Scientist: The starting design is a 64-residue minibinder against a YdhG-like domain-containing protein from Actinomycetes.

Target: MTTIDELVAGLDDERRETATRLCTLLDSALPEASARVYHGHPVWLDEARPVAGFKPFPRYVTFMIWNAEPIDDTSGTLVPGARMSTVKYAAAEEIDEALVRDWLARSAGVRGA

Starting binder: NPKPPKRIPVKDLTEKQLRKLYRITLGIPEEEEVEELTEEQRAEVYEFASQFDEEDLAYMLEED

Predicted structure:
Amino acid sequence: MTTIDELVAGLDDERRETATRLCTLLDSALPEASARVYHGHPVWLDEARPVAGFKPFPRYVTFMIWNAEPIDDTSGTLVPGARMSTVKYAAAEEIDEALVRDWLARSAGVRGA
Amino acid sequence: NPKPPKRIPVKDLTEKQLRKLYRITLGIPEEEEVEELTEEQRAEVYEFASQFDEEDLAYMLEED
């Protein structure tokens, strides 16, 4: 079984920097979540429900957010899907942390807190 | 030199590949059983798969 730390450590420098930034962000934003590796990518789960994750690809890291309802993303950055919305980050600098936290708040079942 | 990455057009996805992609969309582990996909579920998987170019799709579906 591969841990998230082991998976991230094995990435090339650019993917690792992006993945590390996402791990730090998700740990901070989802402190009650359990994180594990499914299908070769890290997933953060609220109990058994997936909330967010990412998959490293050779040229970028695809960030994934599971949503029961469409996320209202006026930025146009997320690619919407029925169960999951995605965005590709080619570098850690492309991650807008405030925007990601907003998406997570809308998607993780934390509504109108 | 590594071989060029494979490409998989969405129209060429096999049933096994569709079930793997469906597990990914549900956020469940690889070993979890998934029954035969309904028409609605297949449509969801095809929509999800269309978000990725053919190279990435092949990368996601690599077994080994």

How does it sit?

Colleague: Its first helix and the following loop meet target Y38, H39, W66 and R83. The second helix lies against target A82, R83, M84 and T86, while binder F52 and the third helix gather around target F57, on a strand. All structures here, and all verdicts on binding, are computed rather than measured. Substitutions are always in the binder, and each mutant is compared with the baseline, the best design so far.

Scientist: What does I24Y+E30N+F52L do?

Colleague: It is predicted to impair binding. In the baseline, binder I24 and E30 lie against target H39, and binder F52 against target F57. Leucine gives up a possible aromatic pairing, but the mutant cannot be placed reliably, so its contacts are unknown.

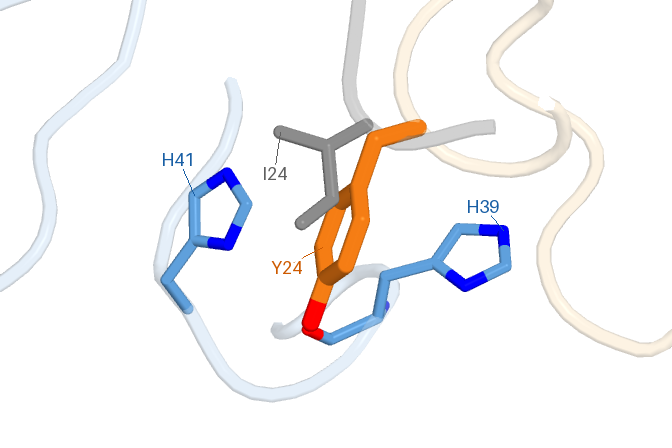
I24Y beside target H39 and H41, with the old side chain gray, the new one orange and target residues blue. In every panel, a dashed line is a polar contact in that particular model; only those that persist from model to model count as bonds in the text.

Scientist: And I28Q+P29K+E44W?

Colleague: That is computed to be unfavorable, with no dependable binding geometry. Originally, binder I28 hydrogen-bonds through its backbone to target H39, binder P29 touches target Y38, and binder E44 forms a salt bridge with target R83. Tryptophan cannot keep that bridge, though the loop substitutions could matter as much.

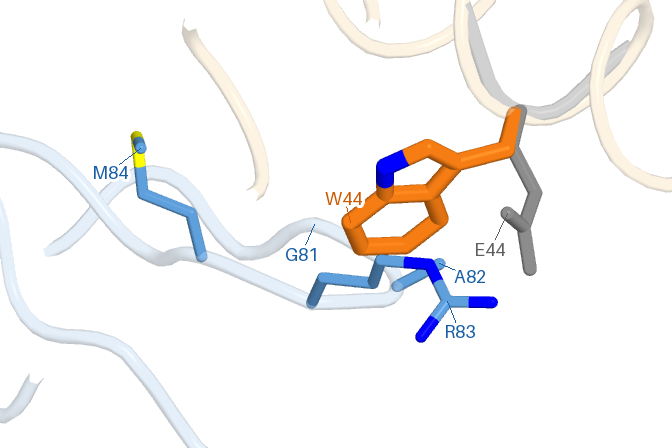
E44W laid onto the earlier pose, near target G81, A82, R83 and M84.

Scientist: How about L26A+T38D+D56G?

Colleague: It is expected to reduce affinity, and its placement is uncertain. Alanine shortens the side chain resting on target R83, and glycine removes the one that hydrogen-bonds to target Y60. Glycine may also loosen the third helix. Binder T38 has no steady contact to lose.

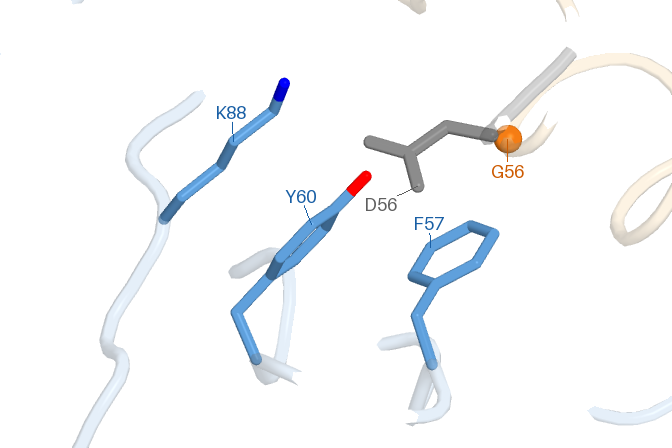
D56G with target F57, Y60 and K88.

Scientist: What happens with E30K+F48Q+D53H?

Colleague: Binding is predicted to be impaired, so the starting design remains the baseline. There, binder F48 sits against target M84, a nonpolar contact that glutamine probably suits less well. The other substitutions remove acids near target H39 and Y60. Without a trustworthy mutant complex, the cause stays open.

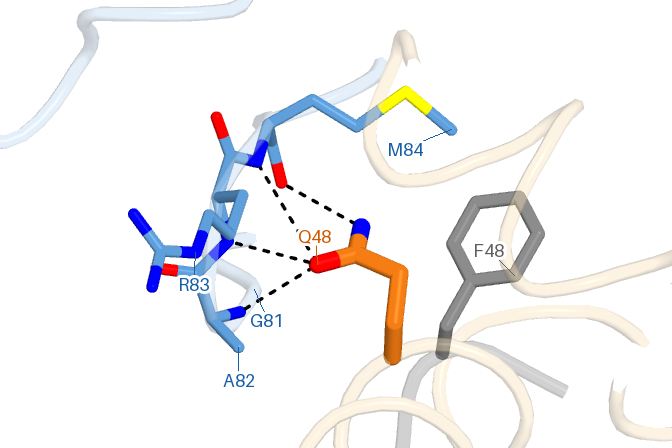
F48Q with target G81, A82, R83 and M84.

Scientist: And N1G+T25S+F52W?

Colleague: This mutant is expected to enhance affinity and becomes the baseline. Where binder F52 meets only target F57, the tryptophan also covers target T62, M64, M84 and T86. Its larger ring plausibly fits this largely nonpolar strand surface better. Binder S25 keeps the backbone hydrogen bond to target W66 and adds a hydrogen bond to target R83, while position 1 makes no steady contact. Elsewhere, binder D53 gains a salt bridge to target K88, and binder Q51 loses its hydrogen bond to target T86. No substitution can take sole credit.

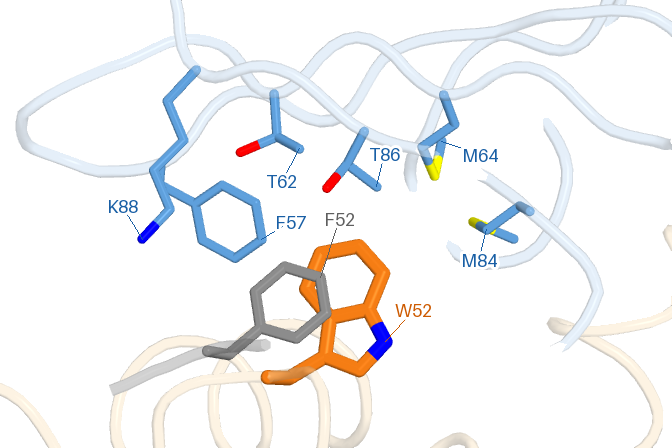
F52W with target F57, T62, M64, M84, T86 and K88.

Scientist: What about I24V+W52L+D56I?

Colleague: It is computed to be strongly unfavorable, and no reliable pose emerges. Leucine is much smaller than tryptophan, and valine trims the side chain beside target H39. Isoleucine can reproduce neither the aspartate's hydrogen bond to target Y60 nor its baseline salt bridge with target K88.

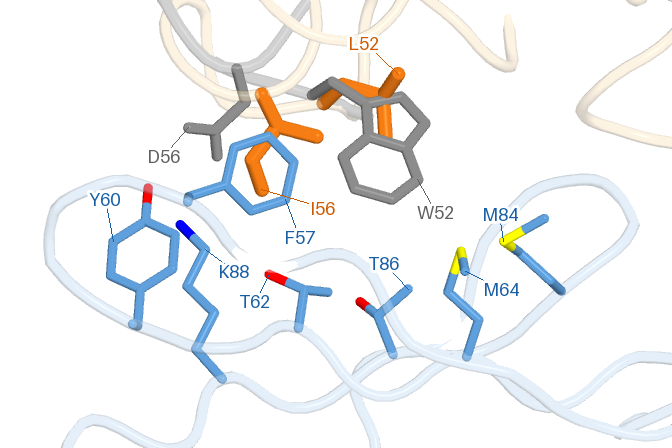
D56I and W52L laid onto the earlier pose, near target F57, Y60, M64 and K88.

Scientist: How does S25M+P29W+Q51W fare?

Colleague: Reduced affinity is expected, and the binder sits differently. Binder M25 meets target H39, giving up the serine's bonds to target W66 and R83, and position 29 leaves target Y38. Binder W51 lies against target Y38, H39, W66, R83 and M84, whereas glutamine makes only glancing contacts. The added bulk may favor a poorer overall arrangement.

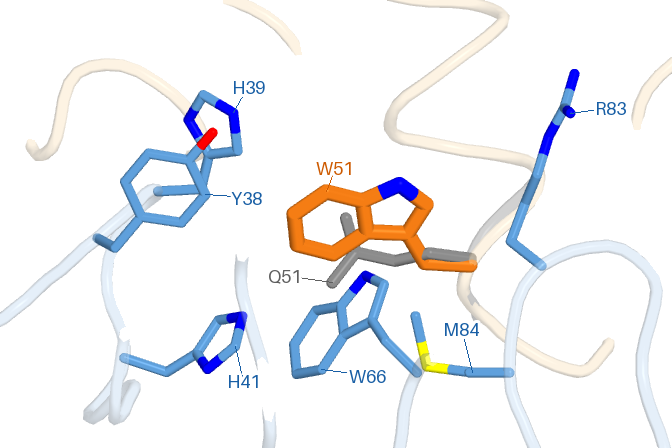
Q51W, with the old binder laid onto the new pose, near target Y38, H39, W66, R83 and M84.

Scientist: And I28L+D56E+E63D?

Colleague: It is predicted to improve binding, and all three substitutions carry forward. Binder L28 keeps the backbone bond to target H39, and binder E56 keeps the contacts with target F57, Y60 and K88. Position 63 loses a faint touch on target H39 and G40, and binder D53 loses its salt bridge. The longer glutamate might reach its partners more comfortably, but the contacts don't explain the gain.

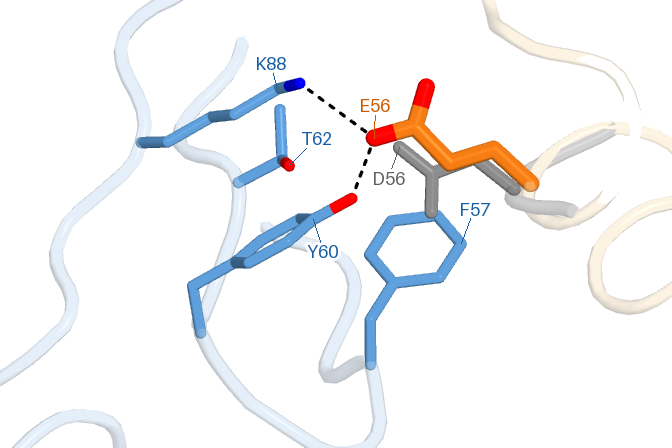
D56E with target F57, Y60, T62 and K88.

Scientist: What does R23K+L26R+V45A do?

Colleague: It is computed to be about neutral, so the baseline stays. Binder K23 rests on target H39 as arginine does. Binder R26 leaves target R83 and only grazes target P50 and W66, while binder E44 settles against that target arginine, perhaps compensating. Position 45 has no steady target contact either way.

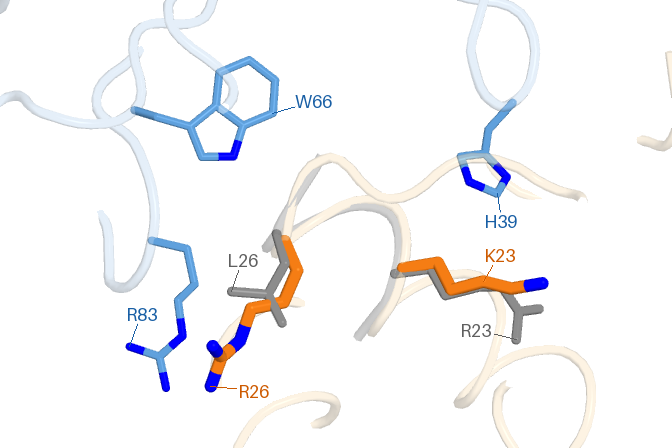
L26R and R23K with target H39, W66 and R83.

Scientist: How about L28M+E30W+E56Q?

Colleague: A large reduction in affinity is expected. Binder positions 28 and 30 both lose their hydrogen bonds to target H39. Binder Q56 still bonds to target Y60 but, being neutral, forms no salt bridge with target K88. Binder W52 also slips off target F57. New contacts around target A82 and R83 apparently fail to compensate.

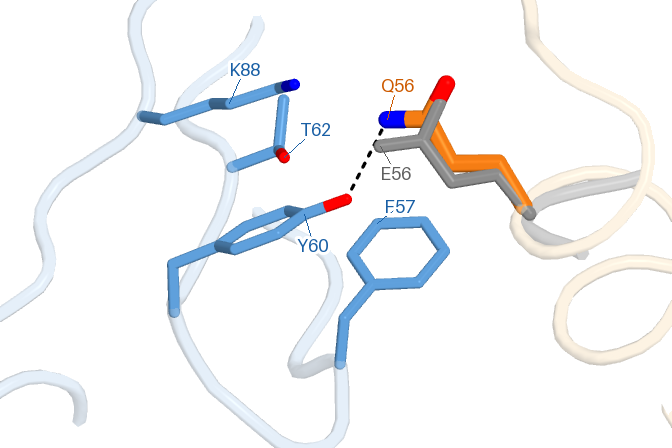
E56Q with target F57, Y60, T62 and K88.

Scientist: And L26P+L28M+E56G?

Colleague: That is predicted to impair binding severely, leaving no credible pose. Proline may distort the first helix where it meets target R83, just ahead of the loop that binds target H39. Glycine removes the carboxylate serving target Y60 and K88.

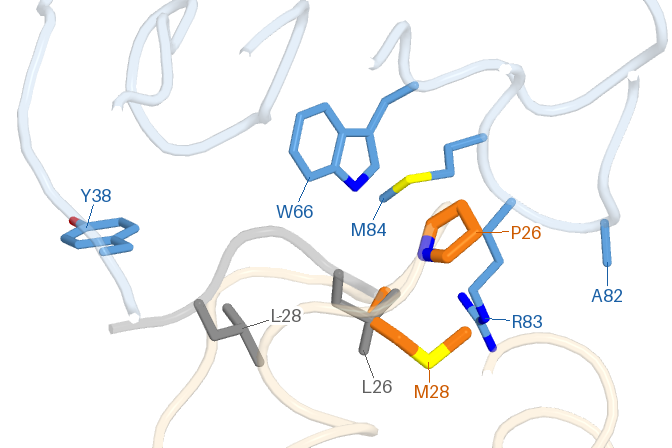
L26P and L28M laid onto the earlier pose, near target Y38, W66 and R83.

Scientist: What happens with I24T+W52E+D53G?

Colleague: It is computed to be highly unfavorable, and its contacts cannot be assigned. Glutamate puts a charge where the tryptophan covers target F57 and M64, probably a poor match. Threonine also makes the side chain beside target H39 more polar, while binder D53 has only a light touch on target Y60 to lose.

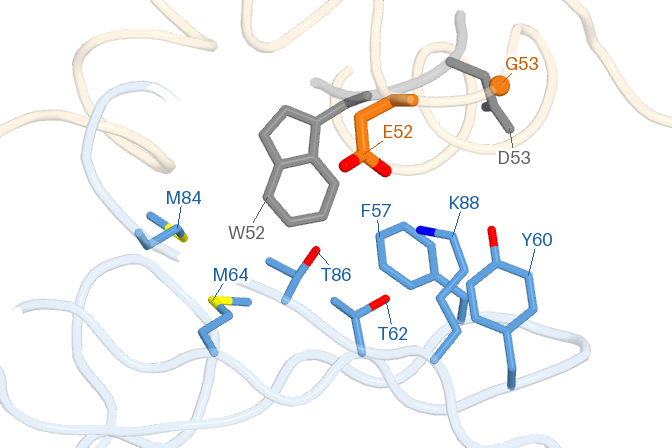
W52E and D53G with target F57, Y60, T62, M64 and T86.

Scientist: What about R23Y+S25W+P29E?

Colleague: Affinity is expected to fall sharply. Binder W25 keeps the backbone bond to target W66 and leans on target R83. However, binder Y23 only brushes target H39, binder E29 leaves target Y38, and binder E30 loses its bond to the target H39 backbone. Proline may help hold this binder loop in shape, though no mutant isolates it.

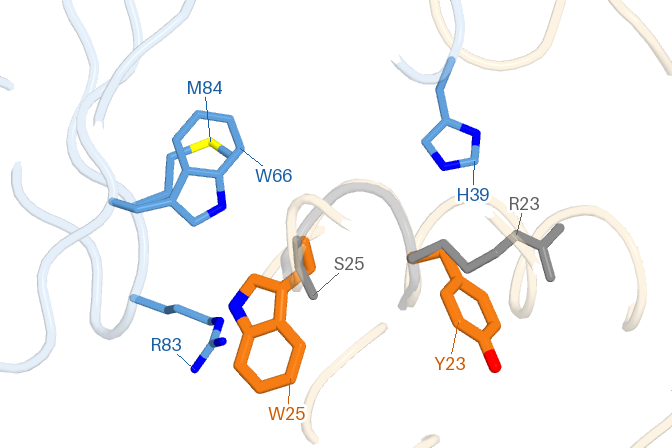
S25W and R23Y with target H39, W66, R83 and M84.

Scientist: And R7P+L26R+D64Q?

Colleague: This mutant is computed to be favorable and becomes the baseline. The contacts don't say why. Binder R26 lies against target R83 as leucine does, but brings like charges together, and binder E44 loses its salt bridge there. Positions 7 and 64 have no steady target contact. L26R also appears in the neutral mutant, so its own contribution is unclear.

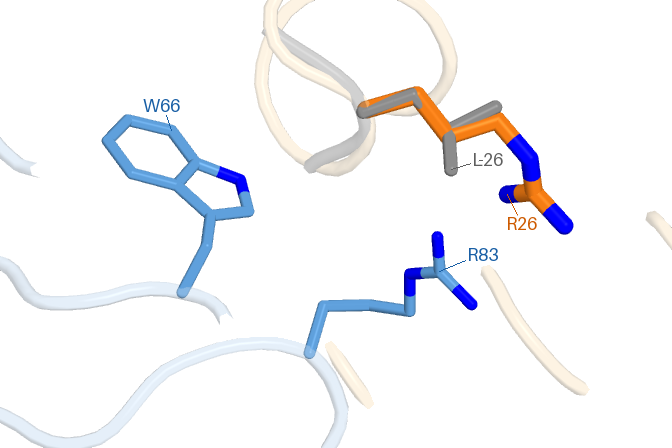
L26R with target W66 and R83.

Scientist: How does R26M+L28I+F48Y fare?

Colleague: It is predicted to impair binding greatly. Methionine removes the like-charge pairing and the binder E44 salt bridge returns, but binder I28 loses the backbone bond to target H39. Isoleucine makes that bond in the starting design, so context seems to matter. Binder Y48 still contacts target R83 and M84, although its hydroxyl might be poorly accommodated.

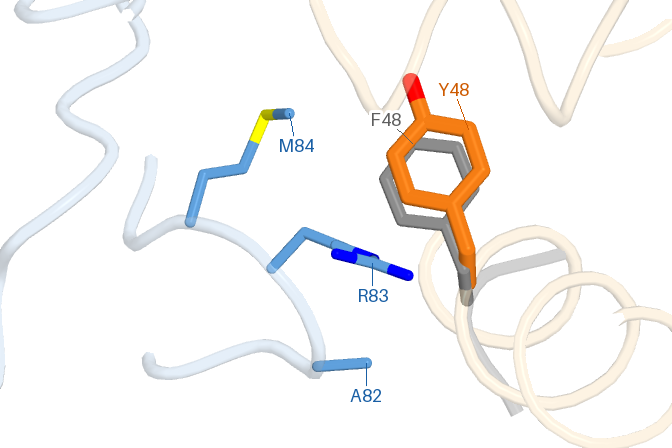
F48Y with target A82, R83 and M84.

Scientist: What about R26F+E56A+D63N?

Colleague: It is expected to reduce affinity greatly. Binder F26 stays against target R83, and binder N63 skims target H39 and G40 as the baseline aspartate does. Binder A56 still touches target F57 but loses the hydrogen bond to target Y60 and the salt bridge to target K88. That loss is a plausible cause, though not an isolated one.

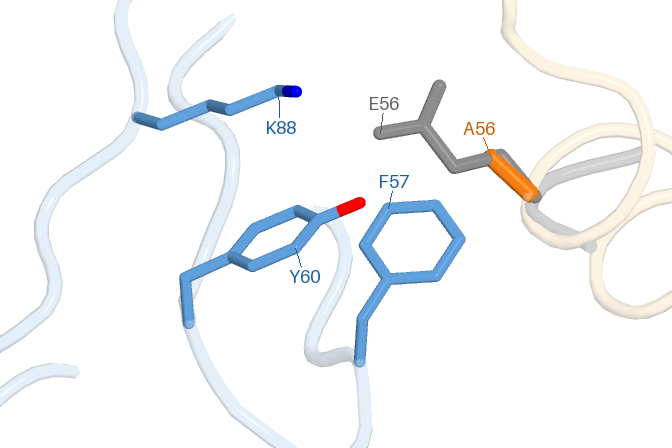
E56A with target F57, Y60 and K88.

Scientist: Which design is best overall?

Colleague: The one carrying N1G+R7P+T25S+L26R+I28L+F52W+D56E+E63D+D64Q. It is predicted to bind far better than the start, with moderate confidence in the modelled interface.

Final binder: GPKPPKPIPVKDLTEKQLRKLYRISRGLPEEEEVEELTEEQRAEVYEFASQWDEEELAYMLEDQ

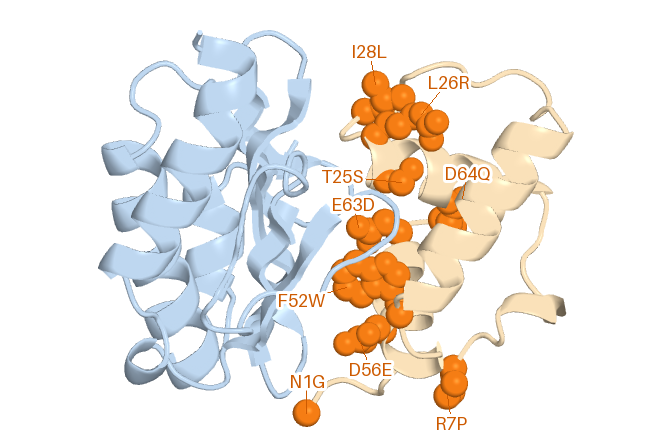
The whole final complex, with the target pale blue, the binder pale orange and side chains that differ from the start as orange spheres.

Scientist: What does this target want from a binder?

Colleague: The predictions favor a broad aromatic at binder position 52, with tryptophan spanning target F57, T62, M64, M84 and T86. Nearby, they favor an acid at binder position 56, glutamate in the best design, to engage target Y60 and K88, and phenylalanine at 48 against target M84. Around target Y38 and H39, they favor keeping binder R23, I24, L28, P29 and E30, with the loop's hydrogen bonds intact. Small, polar serine suits position 25, whose backbone bonds to target W66.

Because the substitutions come in groups, these preferences are inferences. The predictions argue against shrinking or charging position 52, removing the charge at 56, making 48 more polar, or putting bulky residues at 25, 29, 30 or 51. A salt bridge to target R83 appears dispensable, whereas every mutant lacking the acid beside target K88 is predicted to bind worse.